Client: How does a binder cover a greasy patch of prolines, aromatic rings and valines while also satisfying the polar backbone of an exposed strand? That is the problem on my target, a gammaproteobacterial protein containing a translation elongation factor EFTu/EF1A C-terminal domain.

Target: MKVSAKVTFLYIERPPHGFRYTGSVWPRIHYLGNVDTSCRLIFEDGVEAFDGDTVELAMGFLDDTIHEARIYNGMPFELFVMDIKIAEGQILNIEK

Starting 78-residue minibinder: GVDVDAIIRVKGNRFIADIKIEKDGKVSKKTEVFELPPVPEEKFFEMALKIAFKIKEDLEKELGVDDPDFLATMKNEN

Co-folded model of the target and the binder:
Amino acid sequence: MKVSAKVTFLYIERPPHGFRYTGSVWPRIHYLGNVDTSCRLIFEDGVEAFDGDTVELAMGFLDDTIHEARIYNGMPFELFVMDIKIAEGQILNIEK
Amino acid sequence: GVDVDAIIRVKGNRFIADIKIEKDGKVSKKTEVFELPPVPEEKFFEMALKIAFKIKEDLEKELGVDDPDFLATMKNEN
């Protein structure tokens, strides 16, 4: 399954005030239906984001079968690391 | 003020923090190594963030500053 999304990274008051997002990062995705799983954000070479930026990213999952019947184009979601919300996003395209 | 730039490199079971500190126009650098039990790749970012928090807290105490301008980057070198 190939998934792309528009992701907006948020300003984090706690802990460090800045993080450079690049390469491949693994937040947890949360969306309706109490889904909360690891997901991979895939930055193309030379692409980076900071708090406040919106970027289009490829997304991957450890187990696509959890998500295949649940996600849809336009679906909103949140991204977390530990108990910290780091981003909000929207599914742009799903290729099965 | 104080500016901190931390690059946390992940290689094997080691998280290697290359820390650059700029205070009053002077630059200092240090490296800290965190050897951890093996974790899967999907946990690397969480661990790097925890290490960044520890570095920031330790530097606040060591330098006597509150809330330095801090930027962290994780690099997976595996």
């Amino acid at each position: 399954m190939k998934v792309s999304a528009k992701v907006t990274f948020l300003y984090i008051e706690r802990p460090p005030h800045g993080f450079r997002y690049t390469g491949s990062v693994w937040p947890r995705i949360h969306y309706l239906g109490n889904v909360d799983t690891s997901c991979r954000l895939i930055f193309e070479d030379g692409v980076e984001a900071f708090d406040g930026d919106t970027v289009e990213l490829a997304m991957g999952f450890l187990d696509d079968t959890i998500h295949e019947a649940r996600i849809y184009n336009g679906m909103p979601f949140e991204l977390f690391v530990m108990d910290i919300k780091i981003a909000e996003g929207q599914i742009l395209n799903i290729e099965k | 003020g104080v500016d901190v730039d931390a690059i946390i490199r992940v290689k094997g079971n080691r998280f290697i923090a290359d820390i650059k500190i700029e205070k009053d126009g002077k630059v200092s650098k240090k490296t800290e190594v965190f050897e951890l039990p093996p974790v899967p790749e999907e946990k690397f970012f969480e661990m790097a963030l925890k290490i960044a928090f520890k570095i920031k807290e330790d530097l606040e105490k060591e330098l006597g500053v509150d809330d330095p301008d801090f930027l962290a980057t994780m690099k997976n070198e595996n």

Consultant: This binder lays its first helix over the patch and pairs its fourth strand with the target's. All structures and outcomes here are computed predictions, not measurements. Each round is compared with the working design, the best so far.

Client: Binder Phe70, on that strand, touches target Pro16 and makes a backbone hydrogen bond with Gly18. How would binding shift with Phe70Asn?

Consultant: It would likely weaken sharply. No reliable pose emerges, perhaps because a small amide cannot replace a ring lying against proline.

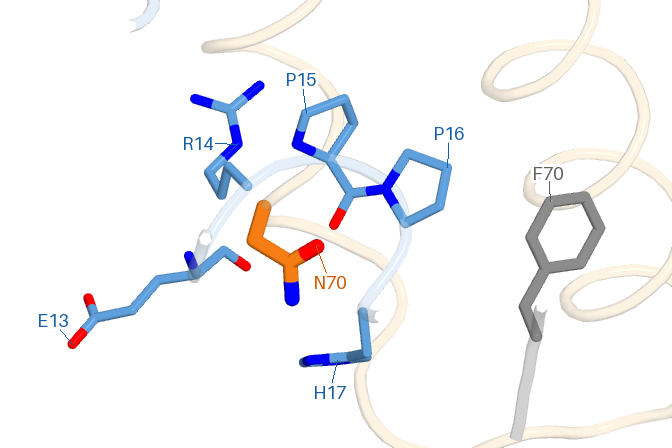
Phe70Asn overlaid on the earlier pose, with the old side chain gray, the new orange, and target residues including Pro15, Pro16 and His17 blue. Here and below, any dashes link polar atoms that lie close in one sampled model; the discussion ignores those that don't recur across predictions.

Client: Binder Glu42, on the helix, meets target Trp26, Ser38 and Leu62. Does Glu42Leu enhance binding?

Consultant: No, predicted binding falls steeply, and the binder's placement becomes uncertain. Glutamate's polar tip may matter despite its greasy neighbors.

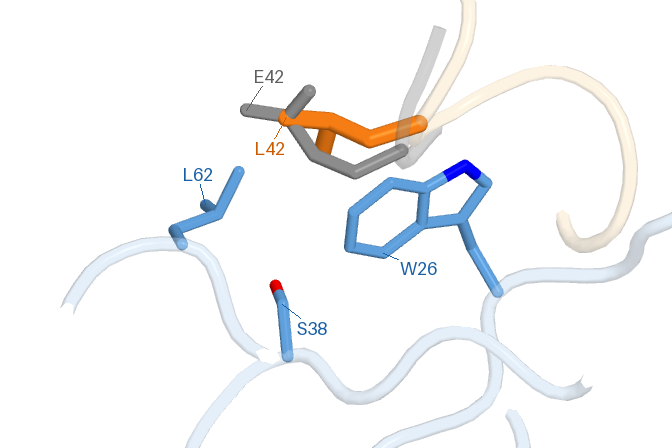
Glu42Leu beside target Trp26, Ser38 and Leu62.

Client: Binder Leu71, on the strand, rests against target Gly18, Phe19, Arg20 and Phe50. What is the impact of Leu71Glu?

Consultant: Predicted strength decreases greatly, with no dependable pose. Burying a carboxylate probably costs more than the nearby arginine repays.

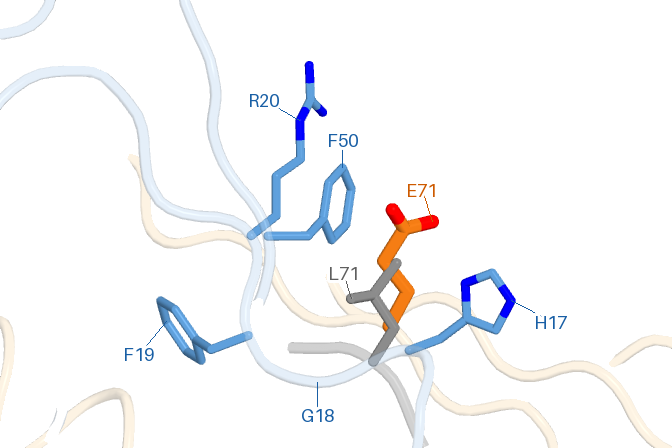
Leu71Glu with target Phe19, Arg20 and Phe50.

Client: Binder Glu41, on the helix, leans on target Trp26. How would Glu41Leu shift binding?

Consultant: It would probably weaken badly. The complex is too uncertain for contacts to explain why.

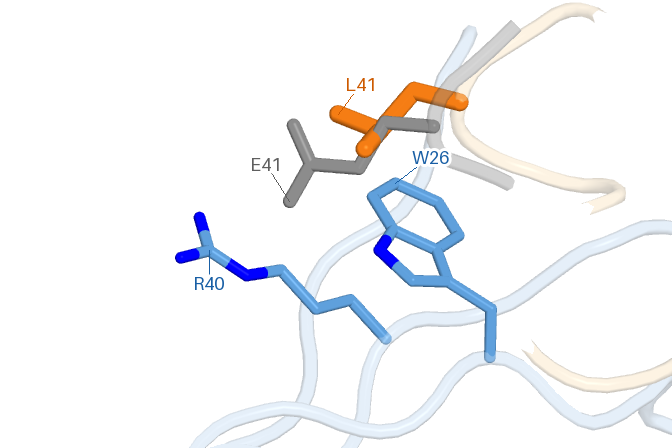
Glu41Leu overlaid on the earlier pose, near target Trp26 and Arg40.

Client: Binder Met74, on the strand, grazes target Phe19 and Ser24. Does Met74Tyr enhance binding?

Consultant: No, modelled binding is much reduced, without a convincing fit. A rigid ring may be too bulky here.

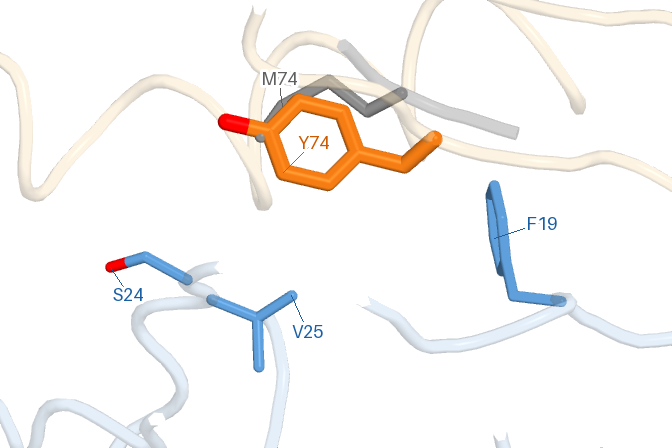
Met74Tyr with target Phe19, Ser24 and Val25.

Client: Binder Asp67, in a loop, hydrogen-bonds to target His17. Tell me the impact of Asp67Leu.

Consultant: Expected strength drops heavily, and no clear pose remains. Leucine cannot accept a side-chain hydrogen bond, which may contribute.

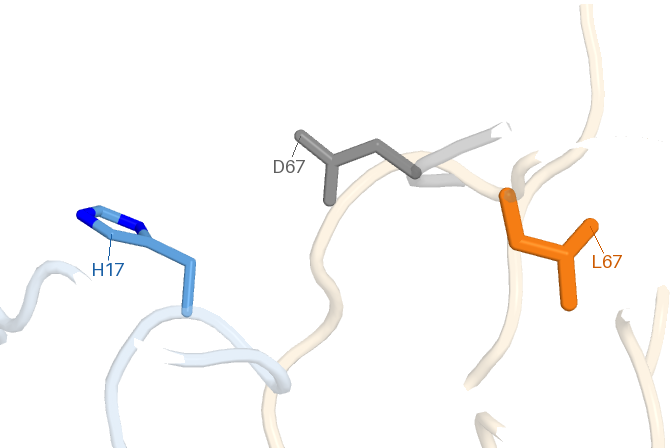
Asp67Leu beside target His17.

Client: Back at binder Glu41, against target Trp26, how would binding shift with Glu41Trp?

Consultant: It would likely weaken greatly, leaving the docking unresolved. Two hydrophobic replacements faring so poorly suggests that charge or polarity helps here.

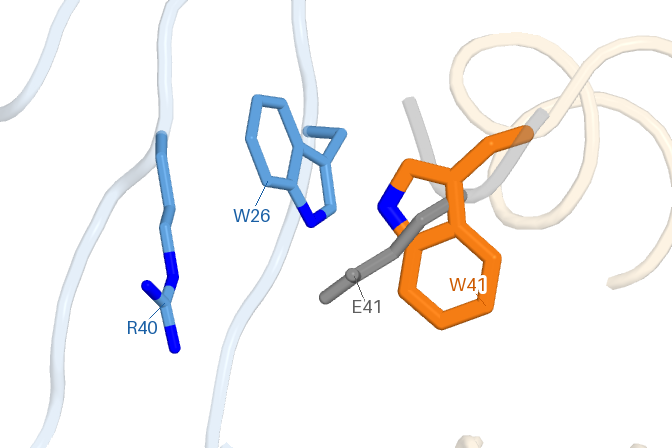
Glu41Trp near target Trp26 and Arg40.

Client: Binder Glu42 still meets target Trp26, Ser38 and Leu62. Does Glu42Ile enhance binding?

Consultant: No, it is predicted to bind far worse, with no trustworthy arrangement. As with leucine, losing the carboxylate is a plausible cause.

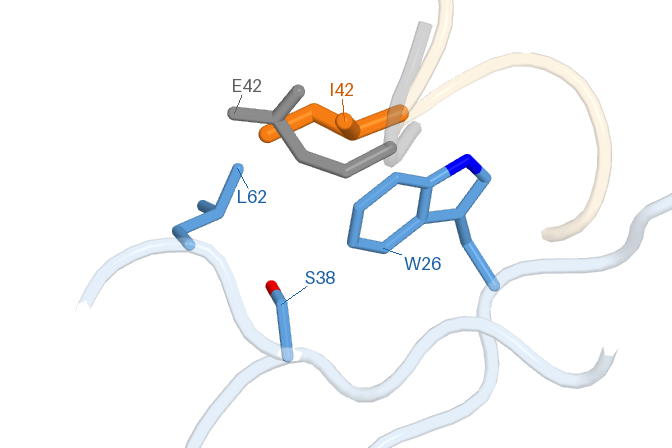
Glu42Ile with target Trp26, Ser38 and Leu62.

Client: Binder Phe53, on the helix, covers target Pro15, Pro16, Met82 and Ile84. What does Phe53Lys do to binding strength?

Consultant: Computed strength decreases sharply, and the binder finds no settled position. These nonpolar neighbors probably offer a charge no compensation for lost water.

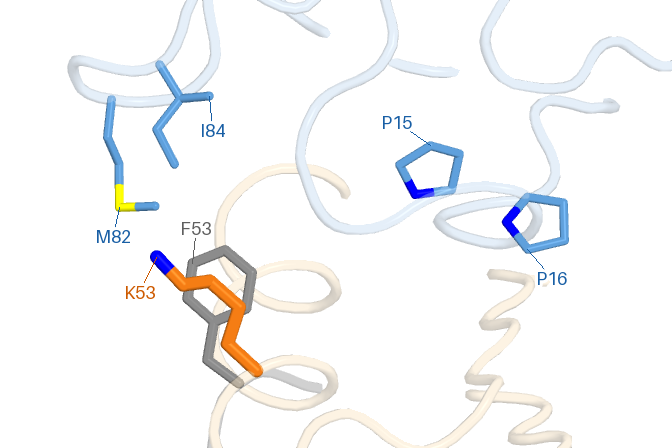
Phe53Lys among target Pro15, Pro16, Met82 and Ile84.

Client: Binder Leu71 still contacts target Gly18, Phe19, Arg20 and Phe50. How would Leu71Ser shift binding?

Consultant: It would likely weaken severely, again without a credible pose. Both serine and glutamate give up nonpolar bulk that this position seems to need.

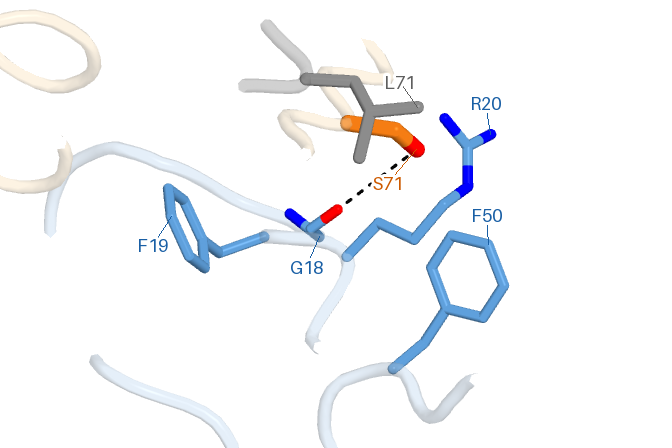
Leu71Ser with target Gly18, Phe19, Arg20 and Phe50.

Client: Binder Lys56, on the helix, touches target Pro16. Does Lys56Trp enhance binding?

Consultant: Yes, predicted binding improves, and the mutation enters the working design. Tryptophan lies against target Pro15, and its broad face probably suits a proline ring better than lysine's thin chain does.

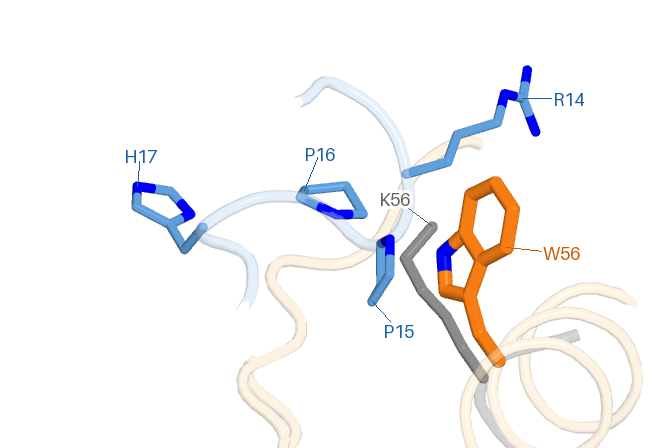
Lys56Trp beside target Arg14, Pro15, Pro16 and His17.

Client: In that design, binder Phe70 rests on target Pro16. What is the impact of Phe70Lys?

Consultant: Predicted strength decreases greatly. Lysine still reaches the proline, but binder Ala72 loses its backbone bond to target Gly18, and binder Leu71 leaves target Phe19. Added helix contacts with target Val81 and Ile86 apparently cannot make up for a loosened strand.

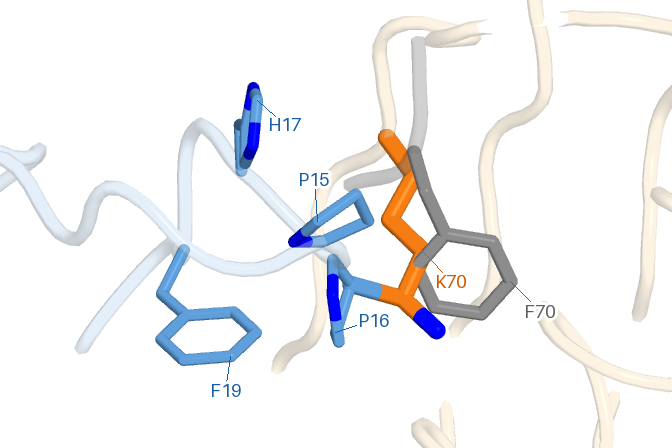
Phe70Lys with target Pro15, Pro16, His17 and Phe19.

Client: Binder Leu49, on the helix, sits against target Phe19, Val81 and Met82. How would binding shift with Leu49Tyr?

Consultant: It would probably strengthen, so the working design takes it on. Tyrosine keeps those partners and adds target Pro16. Binder Phe45 also gains target Pro27 and Ile86, and binder Glu46 gains target Val81, suggesting a better-seated helix.

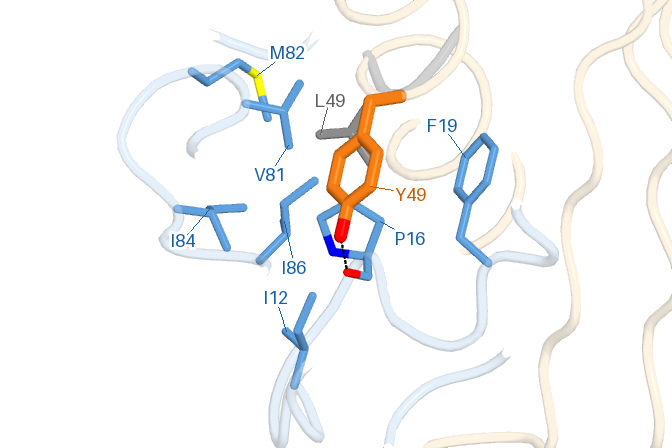
Leu49Tyr among target Pro16, Phe19, Val81 and Met82.

Client: Binder Thr73, on the strand, lies along target Arg20 and hydrogen-bonds to it. Does Thr73Tyr enhance binding?

Consultant: No, expected binding is far weaker, and the pose is unreliable. Threonine's short reach and preference for strands may be hard to replace.

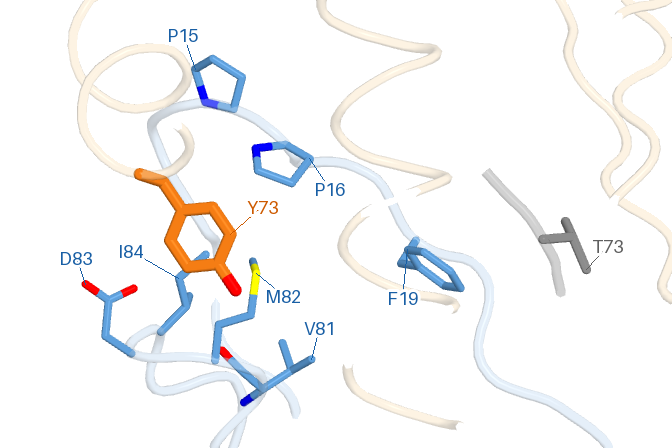
Thr73Tyr overlaid on the earlier pose, with target residues including Pro16, Phe19 and Met82.

Client: Binder Pro68, in a loop, has no lasting contact with the target. Tell me the impact of Pro68Ile.

Consultant: Predicted strength is essentially unaffected, so proline stays. Isoleucine only brushes target His17, probably too lightly to matter.

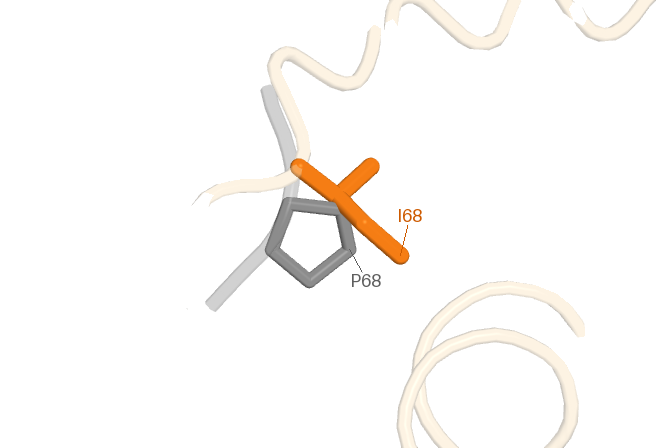
Pro68Ile, with no target residue near enough to draw.

Client: Binder Phe45, on the helix, nestles among target Phe19, Tyr21, Val25, Trp26, Pro27, Val81 and Ile86. How would Phe45Tyr shift binding?

Consultant: It would likely weaken a great deal. The ring retains only target Phe19, Tyr21 and Val25. Binder Glu41 and Ala52 gain contacts while binder Glu46 and Met74 lose some. The hydroxyl probably fits this greasy pocket poorly and nudges the helix.

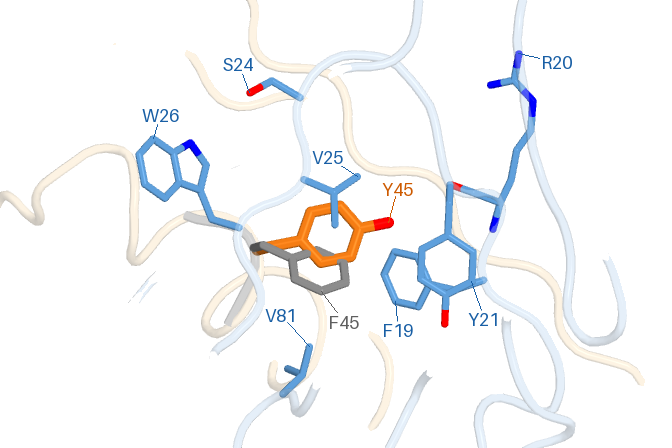
Phe45Tyr among target Phe19, Tyr21, Val25, Trp26 and Val81.

Client: Binder Phe53 now touches just target Pro15. Does Phe53Met enhance binding?

Consultant: Yes, modelled binding improves, and the working design keeps it. Methionine settles on target Pro16, though binder Leu71 loses touch with target Gly18. Unlike lysine it is uncharged, and its flexibility may suit the space between binder Tyr49 and Trp56.

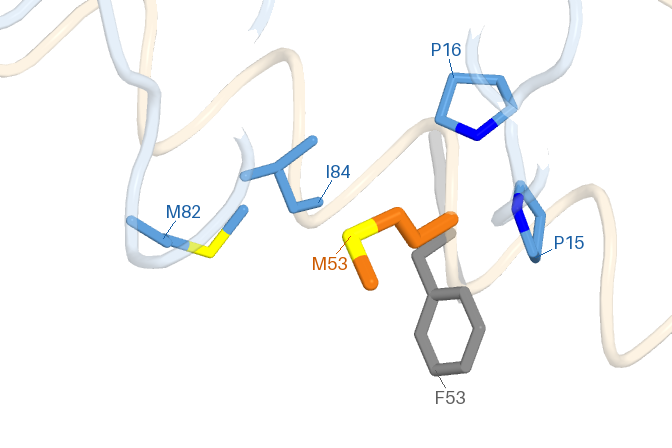
Phe53Met with target Pro15, Pro16, Met82 and Ile84.

Client: Binder Phe70 remains against target Pro16. What does Phe70Gln do to binding strength?

Consultant: Computed strength decreases steeply. Glutamine merely skims target Pro16, His17 and Gly18. Binder Leu71 loses target Arg20, and binder Ala72 loses its bond to target Gly18. Together with asparagine and lysine, this suggests that the phenyl ring steadies the strand pairing.

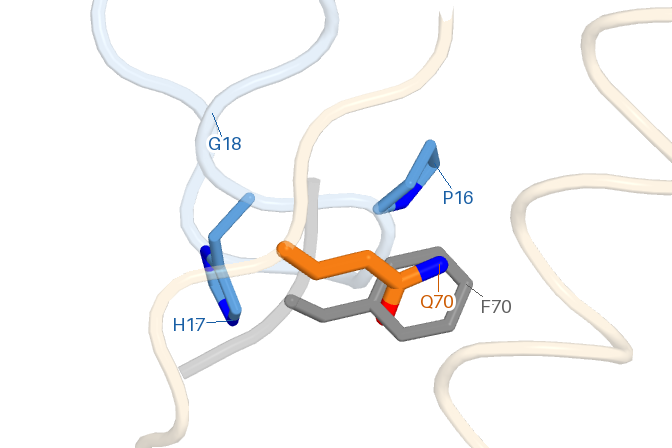
Phe70Gln beside target Pro16, His17 and Gly18.

Client: Which design comes out best?

Consultant: The one carrying Lys56Trp, Leu49Tyr and Phe53Met. It is predicted to bind far better than the start, with a confidently modelled interface.

Its sequence: GVDVDAIIRVKGNRFIADIKIEKDGKVSKKTEVFELPPVPEEKFFEMAYKIAMKIWEDLEKELGVDDPDFLATMKNEN

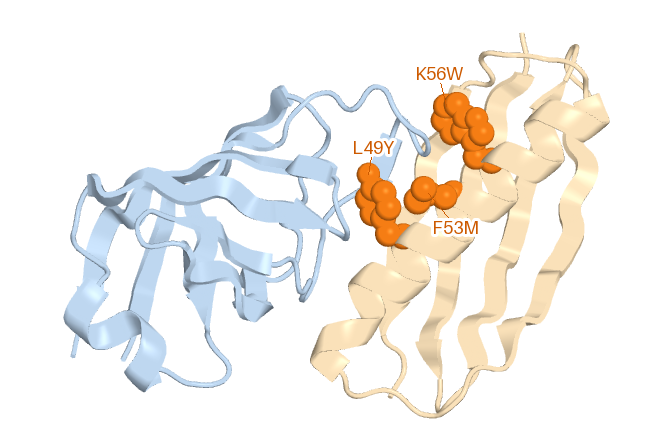
The whole final complex, with the target pale blue, the binder pale orange and side chains that differ from the start as orange spheres.

Client: So what does this target want from a binder?

Consultant: The predictions favor a helix with a fitted, largely nonpolar face. Binder Phe45 fills the pocket around target Phe19 and Val81, binder Tyr49 spans from there to target Pro16, and binder Met53 and Trp56 cover the proline loop.

They also favor a well-anchored strand. The backbone of binder Ala72 pairs with target Gly18 and Arg20, supported on the binder by aromatic Phe70, nonpolar Leu71, compact Thr73 and flexible Met74.

They argue against charged or small polar replacements at binder positions 70 and 71, lysine at 53, and tyrosine at 45, 73 or 74. Nor does extra grease help everywhere: they favor keeping binder Glu41, Glu42 and Asp67 over the hydrophobic replacements tried, even though only Glu42 among them remains a steady contact in the best design.